# Recognizing the strands of a superoxide reductase

The surface covered by this 63-residue minibinder belongs to a superoxide reductase from Oscillospiraceae. It offers exposed strand edges for backbone hydrogen bonding, with aliphatic and aromatic side chains between them. All structures and outcomes here are computed, with binding judged from modelled complexes rather than measured.

Target: MNSSKIKFYQCKGKSNLVYLQMHPGSVQNECENALEEAPSNAKGSAERHLPVITVTGNTAKVHISVQDHPMVDAHYIEWIFLETNHGGKLYWLSPGDKPEAEFCLSKGEKVTGADCFCNLHGLWRKEL

Starting binder: MIKIEKNGTITFYKDKFTSSTIKDDSKEVDILVRLEIEDGKPVIYVNLNGKKYKLEGDKLVKQ

The two are predicted to dock like this:
Amino acid sequence: MNSSKIKFYQCKGKSNLVYLQMHPGSVQNECENALEEAPSNAKGSAERHLPVITVTGNTAKVHISVQDHPMVDAHYIEWIFLETNHGGKLYWLSPGDKPEAEFCLSKGEKVTGADCFCNLHGLWRKEL
Amino acid sequence: MIKIEKNGTITFYKDKFTSSTIKDDSKEVDILVRLEIEDGKPVIYVNLNGKKYKLEGDKLVKQ
């Protein structure tokens, strides 16, 4: 069961670069150092980082978060990722955007979680 | 498979990985997707079984 969960990696000591693994198996290390699973939910507050997921009909909305995260050049959410039983959906954000994304779900597609990446506070993940 | 939706959403399907230039659905394959910002622009690289590609438009371009 855990082997079907999408995993995020980073080069050791470099939190500004994130890789995602789509299939179980070995990964080729492209880092100068070790490739390690990216820490999640480690820096910052859950009130501004932990994804909030709302599913209505065939639409999933992910908002970051209970309180809106800043969206300025120096401090913003770079992307939101929706995890589903089919895989995942990525939406890039820019400074000035609302800290949220909406995703269309296909027939039979079920949301299993959501993730976001803050340029200062790293990866934040919510499992359903 | 990687799809780019109308609103810019990028969809990744974990059960099968195919594209117009790459098909391998006969066995498990190692797929590592690198998400980064280069010169203020989002960039996606895909490593498929040790071969590196860049996502340009809706196509994977071998590096």
């Amino acid at each position: 069961m855990n082997s079907s969960k999408i995993k995020f990696y980073q080069c050791k000591g470099k939190s500004n670069l994130v890789y995602l693994q789509m299939h179980p198996g070995s990964v080729q290390n492209e880092c100068e150092n070790a490739l390690e699973e990216a820490p999640s939910n480690a820096k910052g507050s859950a009130e501004r980082h932990l994804p909030v997921i709302t599913v209505t009909g065939n639409t999933a909305k992910v908002h970051i978060s209970v309180q809106d995260h800043p969206m300025v050049d120096a401090h913003y959410i770079e992307w939101i990722f929706l995890e589903t039983n089919h895989g995942g959906k990525l939406y890039w954000l820019s400074p000035g955007d609302k800290p949220e994304a909406e995703f269309c779900l296909s027939k039979g597609e079920k949301v299993t979680g959501a993730d976001c990446f803050c340029n200062l506070h790293g990866l934040w993940r919510k499992e359903l | 498979m990687i799809k780019i939706e109308k609103n810019g959403t990028i969809t990744f399907y974990k059960d099968k990985f195919t594209s117009s230039t790459i098909k391998d659905d006969s066995k498990e394959v190692d797929i590592l997707v690198r998400l980064e910002i280069e010169d203020g622009k989002p960039v996606i690289y895909v490593n498929l079984n040790g071969k590196k590609y860049k996502l340009e438009g809706d196509k994977l371009v071998k590096q």

Initially, the binder's second strand pairs with target Gly88 and Leu90, and its fourth with target Val18, Leu20 and Met22. Each mutant is built on, and compared with, the running best. Mutations always refer to the binder.

## Ile44Glu

When Ile44Glu is applied, predicted binding weakens. Ile44, on the fifth strand, grazes target Leu90 and Trp92, whereas the mutant cannot be placed reliably. A carboxylate beside these nonpolar groups probably loses water without gaining a partner.

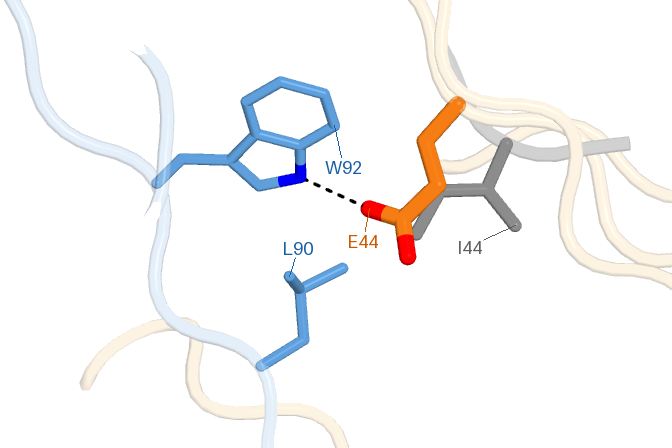
Ile44Glu beside target Leu90 and Trp92, with the old side chain gray, the new one orange and target residues blue. The close-ups each come from a single predicted structure, whose polar contacts are dashed; the description keeps to bonds found in a majority of the models.

## Arg34Phe/Pro42Val

With Arg34Phe/Pro42Val, predicted binding suffers. Arg34, on the fourth strand, lies against target Leu17 and Tyr19 and forms a salt bridge with Glu30, while fifth-strand Pro42 rests on target Trp92. No dependable complex emerges, and either mutation could be responsible.

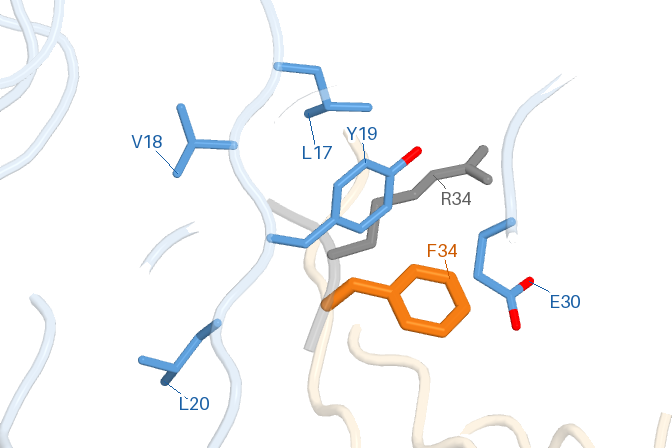
Arg34Phe with target Leu17, Tyr19 and Glu30.

## Val33Met/Arg34His

Val33Met/Arg34His lowers computed binding relative to the running best, leaving the docking uncertain. Val33 touches target Leu20 and pairs with its backbone. Methionine is longer and less suited to strands, and histidine lacks arginine's reach, but their effects cannot be separated.

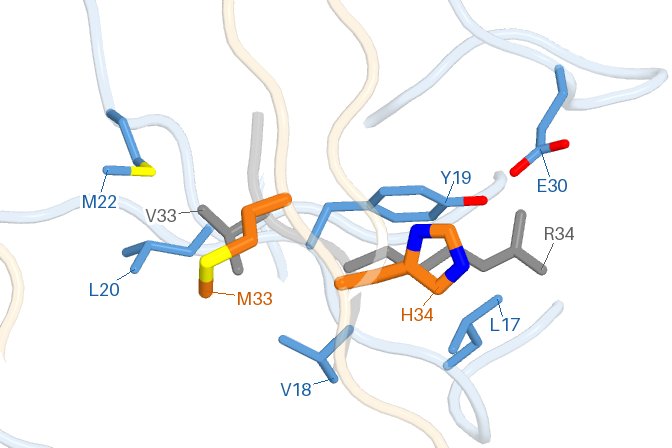
Val33Met/Arg34His near target Tyr19, Leu20 and Glu30.

## Ile31Val/Leu35Ala

The Ile31Val/Leu35Ala mutant looks like a step backward in predicted binding, with no trustworthy placement. On the fourth strand, Ile31 meets target Met22 and His23, and Leu35 reaches target Leu20, Trp79, Leu90 and Trp92. Shortening both plausibly leaves this hydrophobic surface underfilled.

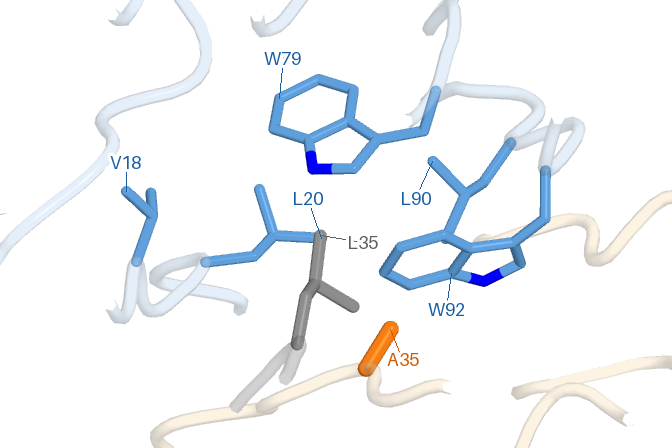
Leu35Ala among target Leu20, Trp79, Leu90 and Trp92.

## Asp15Glu

If Asp15Glu is made, the binder is expected to bind about equally well. Second-strand Asp15 only brushes target His23 and His86, and glutamate makes no lasting contact, so little seems at stake.

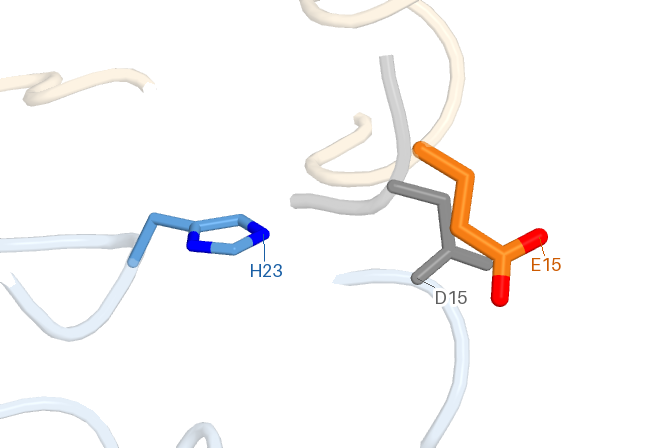
Asp15Glu near target His23.

## Arg34Glu/Ile44Leu

Swap in Arg34Glu/Ile44Leu and predicted binding stays about level. Glu34 keeps target Tyr19 but gives up Leu17 and the Glu30 salt bridge, while Leu44 skims target Leu90. Binder Leu35 also loses some packing. Tolerance of this charge reversal suggests that the salt bridge is dispensable.

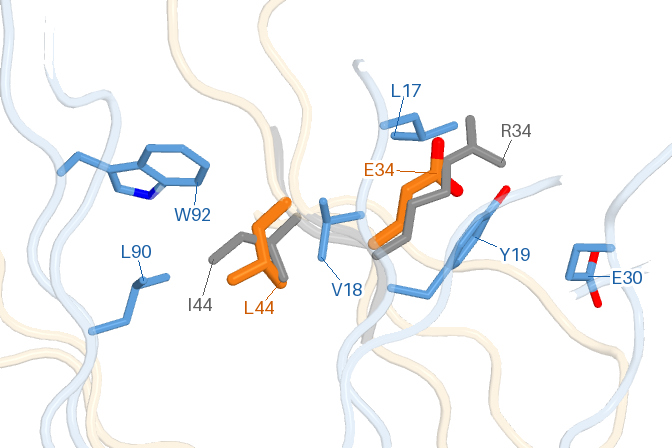
Arg34Glu/Ile44Leu with target Tyr19, Glu30, Leu90 and Trp92.

## Ile10Phe/Pro42Val

When Ile10Phe/Pro42Val is applied, modelled binding weakens and the complex becomes ill defined. Ile10 ties the second strand to target Leu90 through both backbone and side chain. An aromatic ring may crowd that junction, although Pro42 is also removed from target Trp92.

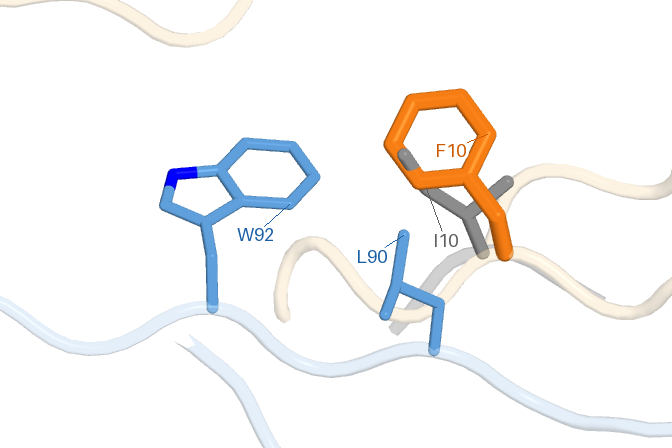
Ile10Phe beside target Leu90 and Trp92.

## Tyr13Phe

As for Tyr13Phe, predicted binding is essentially unaffected. Second-strand Tyr13 lightly touches target Met22, His23 and His86, and phenylalanine still grazes Met22 and His86. The hydroxyl appears to contribute little.

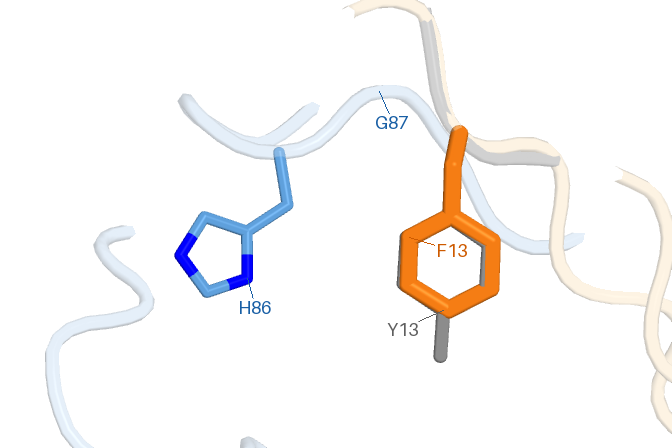
Tyr13Phe near target His86 and Gly87.

## Pro42Leu

Pro42Leu reduces computed binding, and no convincing arrangement is found. Proline's compact ring lies against target Trp92 and restrains the binder's backbone. Leucine offers neither that shape nor that rigidity, and the same loss could explain both Pro42Val mutants.

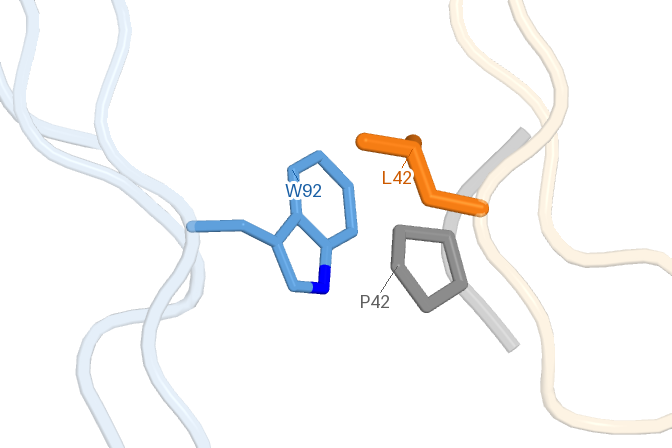
Pro42Leu against target Trp92.

## Ile10Leu

The Ile10Leu mutant appears to be a setback for predicted binding, with its position on the target unresolved. Leucine matches isoleucine in size but, like phenylalanine, lacks the beta branch that favors strands. Pairing with target Leu90 may depend on that shape.

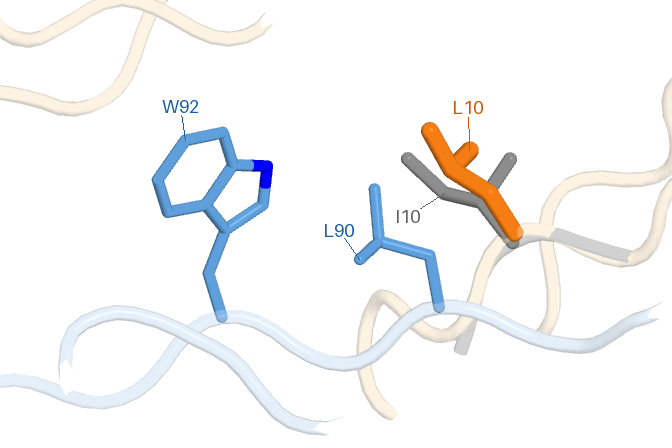
Ile10Leu with target Leu90 and Trp92.

## Val43Lys

If Val43Lys is made, the binder is predicted to bind better. Both side chains at this fifth-strand position make only glancing contact with target Trp92. Elsewhere, binder Arg34 loses its salt bridge and binder Leu35 loses target Leu20, so the contacts do not explain the gain. The mutant becomes the running best.

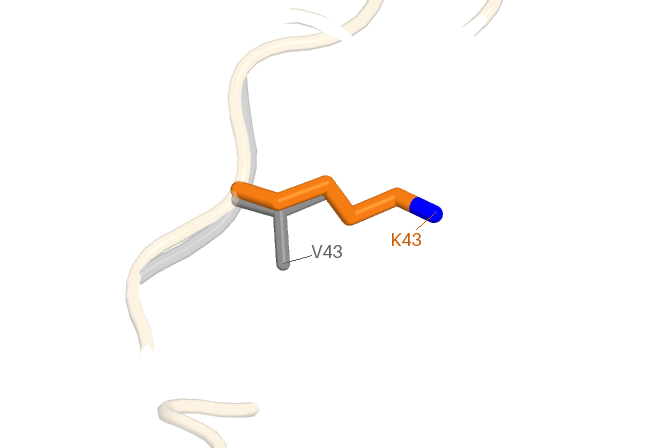
Val43Lys, with no target residue close enough to draw.

## Asn7Phe

Introduce Asn7Phe and the model gives a far weaker binder with no settled placement. Asn7 sits in a loop at the margin of target Tyr91 and Glu102. Such light contacts hardly explain the loss, but asparagine may support a turn that phenylalanine disfavors.

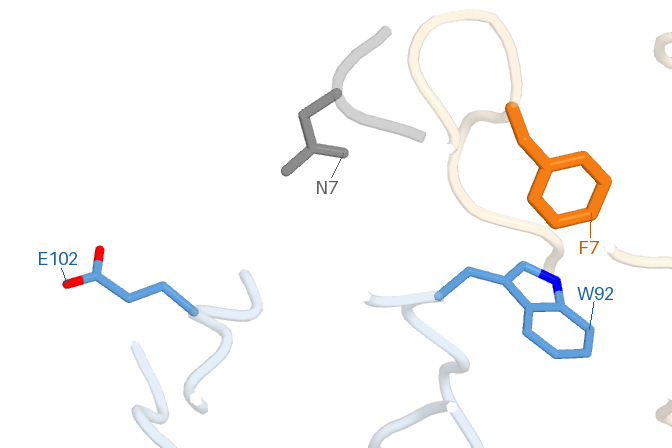
Asn7Phe, laid onto the earlier pose, near target Trp92 and Glu102.

## Lys14His

When Lys14His is applied, predicted binding persists almost unchanged. Second-strand Lys14 pairs with the backbone of target His86 and leans on Gly87. Histidine preserves both, adds packing with target Ser4 and His86, and hydrogen-bonds to the Met22 backbone. These additions bring no clear advantage, and Lys14 stays.

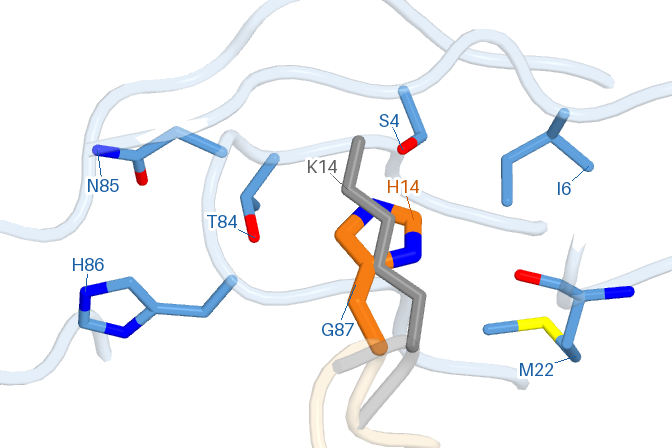
Lys14His among target Ser4, Met22, His86 and Gly87.

## Leu32Phe

With Leu32Phe, computed binding suffers. Fourth-strand Leu32 lies on target Tyr19, Gln21 and Val27, and phenylalanine extends to target Tyr9 and Leu35 as well. Binder Arg34 regains its salt bridge, while binder Asn47 leaves target Glu30. The ring may fit awkwardly despite its wider reach.

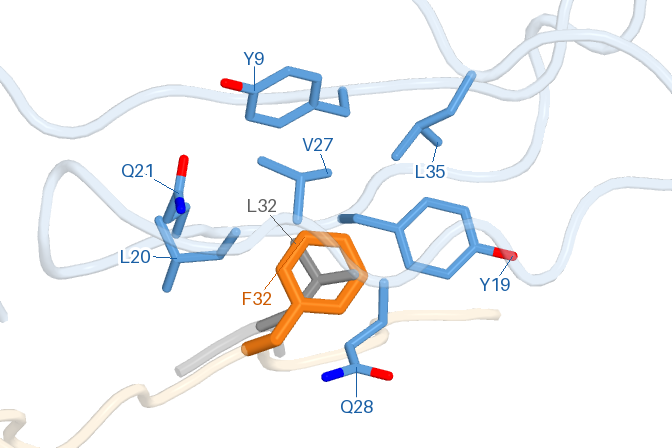
Leu32Phe with target Tyr9, Tyr19, Gln21, Val27 and Leu35.

## Asn7Met/Lys14Val

Asn7Met/Lys14Val sharply lowers predicted binding and leaves the docking in doubt. Valine might disturb the pairing with target His86, but the result resembles Asn7Phe, so losing the loop asparagine may be enough.

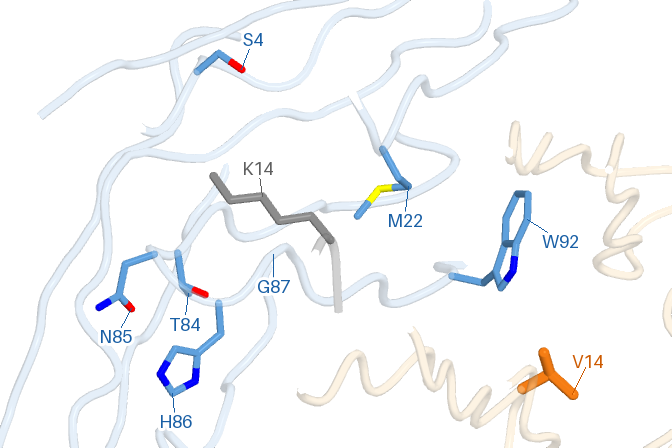
Lys14Val, laid onto the earlier pose, near target Met22, His86 and Gly87.

## Val29Ile/Ile44Thr

The Val29Ile/Ile44Thr mutant looks like a large improvement in predicted binding. Loop residue 29, previously brushing target His23, now brushes Met22 too. Ile44 has been resting on target Trp92, which the smaller, uncharged Thr44 only grazes.

The larger change is a shift of the whole binder, whose first strand takes over from the second. Binder Ile2 replaces Ile10 in pairing with target Leu90, and binder Met1 covers target Tyr91 and Phe103 as Thr9 leaves Phe103. This rearrangement probably underlies the gain, though neither mutation can be credited alone. Both carry forward.

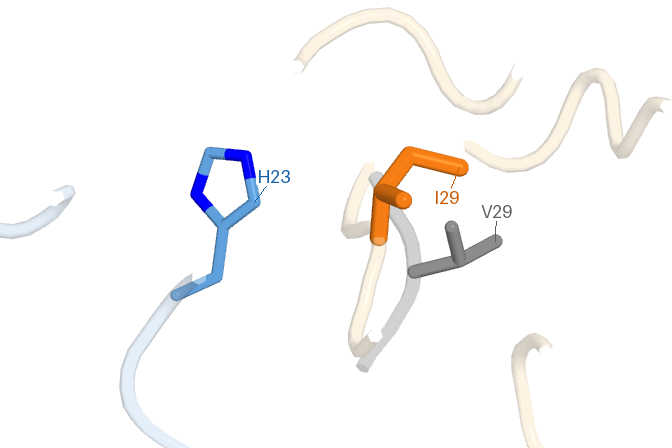
Val29Ile near target His23, with the old binder laid onto the new pose.

## Phe17Asn

If Phe17Asn is made, the binder is expected to bind better. Neither side chain at this loop position contacts the target steadily, yet binder Ile2 now nestles against target Leu90 and binder Thr44 hydrogen-bonds to target Trp92. The effect seems indirect, perhaps through a more favorable loop conformation. This mutant becomes the running best.

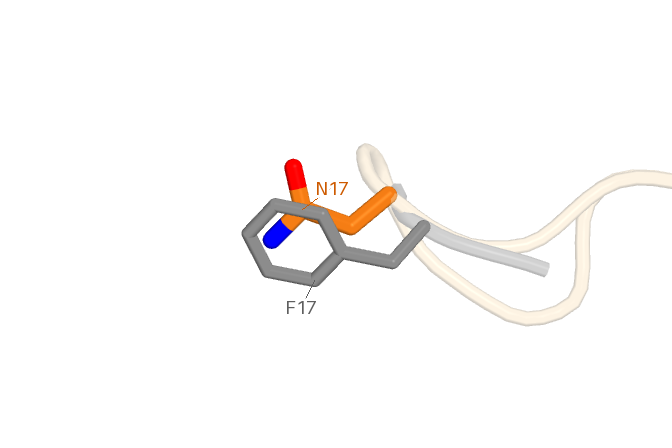
Phe17Asn, with no target residue near enough to show.

## Val33Thr

Swap in Val33Thr and predicted binding ends up far weaker. Val33 pairs with the backbone of target Leu20, whereas Thr33, in a different binding arrangement, pairs with target His86 and touches Met22. The side chains are similar in shape, so the hydroxyl probably disfavors the original nonpolar setting. Valine stays.

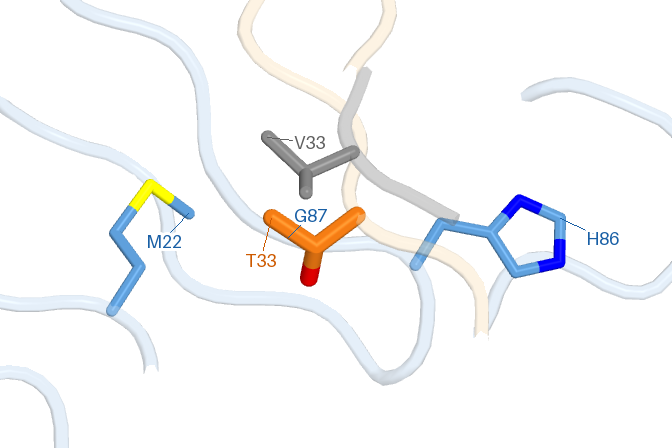
Val33Thr near target Met22, His86 and Gly87, with the old binder laid onto the new pose.

## The resulting design

The best design combines Phe17Asn, Val29Ile, Val43Lys and Ile44Thr. It is predicted to bind far better than the starting binder, through a confidently modelled interface.

Final binder: MIKIEKNGTITFYKDKNTSSTIKDDSKEIDILVRLEIEDGKPKTYVNLNGKKYKLEGDKLVKQ

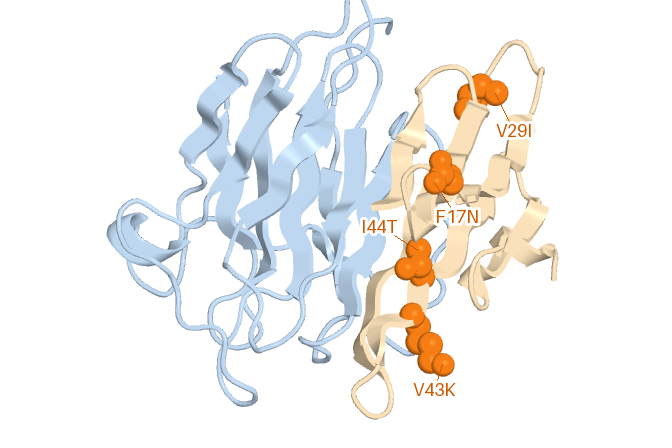
The whole final complex, with the target pale blue, the binder pale orange and side chains that differ from the start as orange spheres.

## What this target asks of a binder

The predictions favor backbone pairing along both exposed edges. Binder Ile31, Val33 and Leu35 pair with target Met22, Leu20 and Val18, while binder Ile2, Ile4 and Lys6 pair with target Leu90, Gly88 and His86.

Around this framework, they favor nonpolar side chains of moderate size: Met1 over target Tyr91 and Phe103, Leu32 on target Tyr19 and Gln21, valine at 33, and Leu35 against target Trp79, Leu90 and Trp92. Target Trp92 also receives binder Ile37, the compact Pro42 and a hydrogen bond from the neutral Thr44. Binder Arg34 lies on target Leu17 and Tyr19, with no apparent need for a salt bridge. Away from the main contacts, Asn17 and Lys43 are preferred.

The models disfavor glutamate at binder position 44, threonine at 33, phenylalanine at 32, and shortening 31 and 35 together. In the original arrangement, they also discourage replacing Asn7, Ile10 or Pro42 with the hydrophobic alternatives tried. Additional contacts alone do not ensure better predicted binding.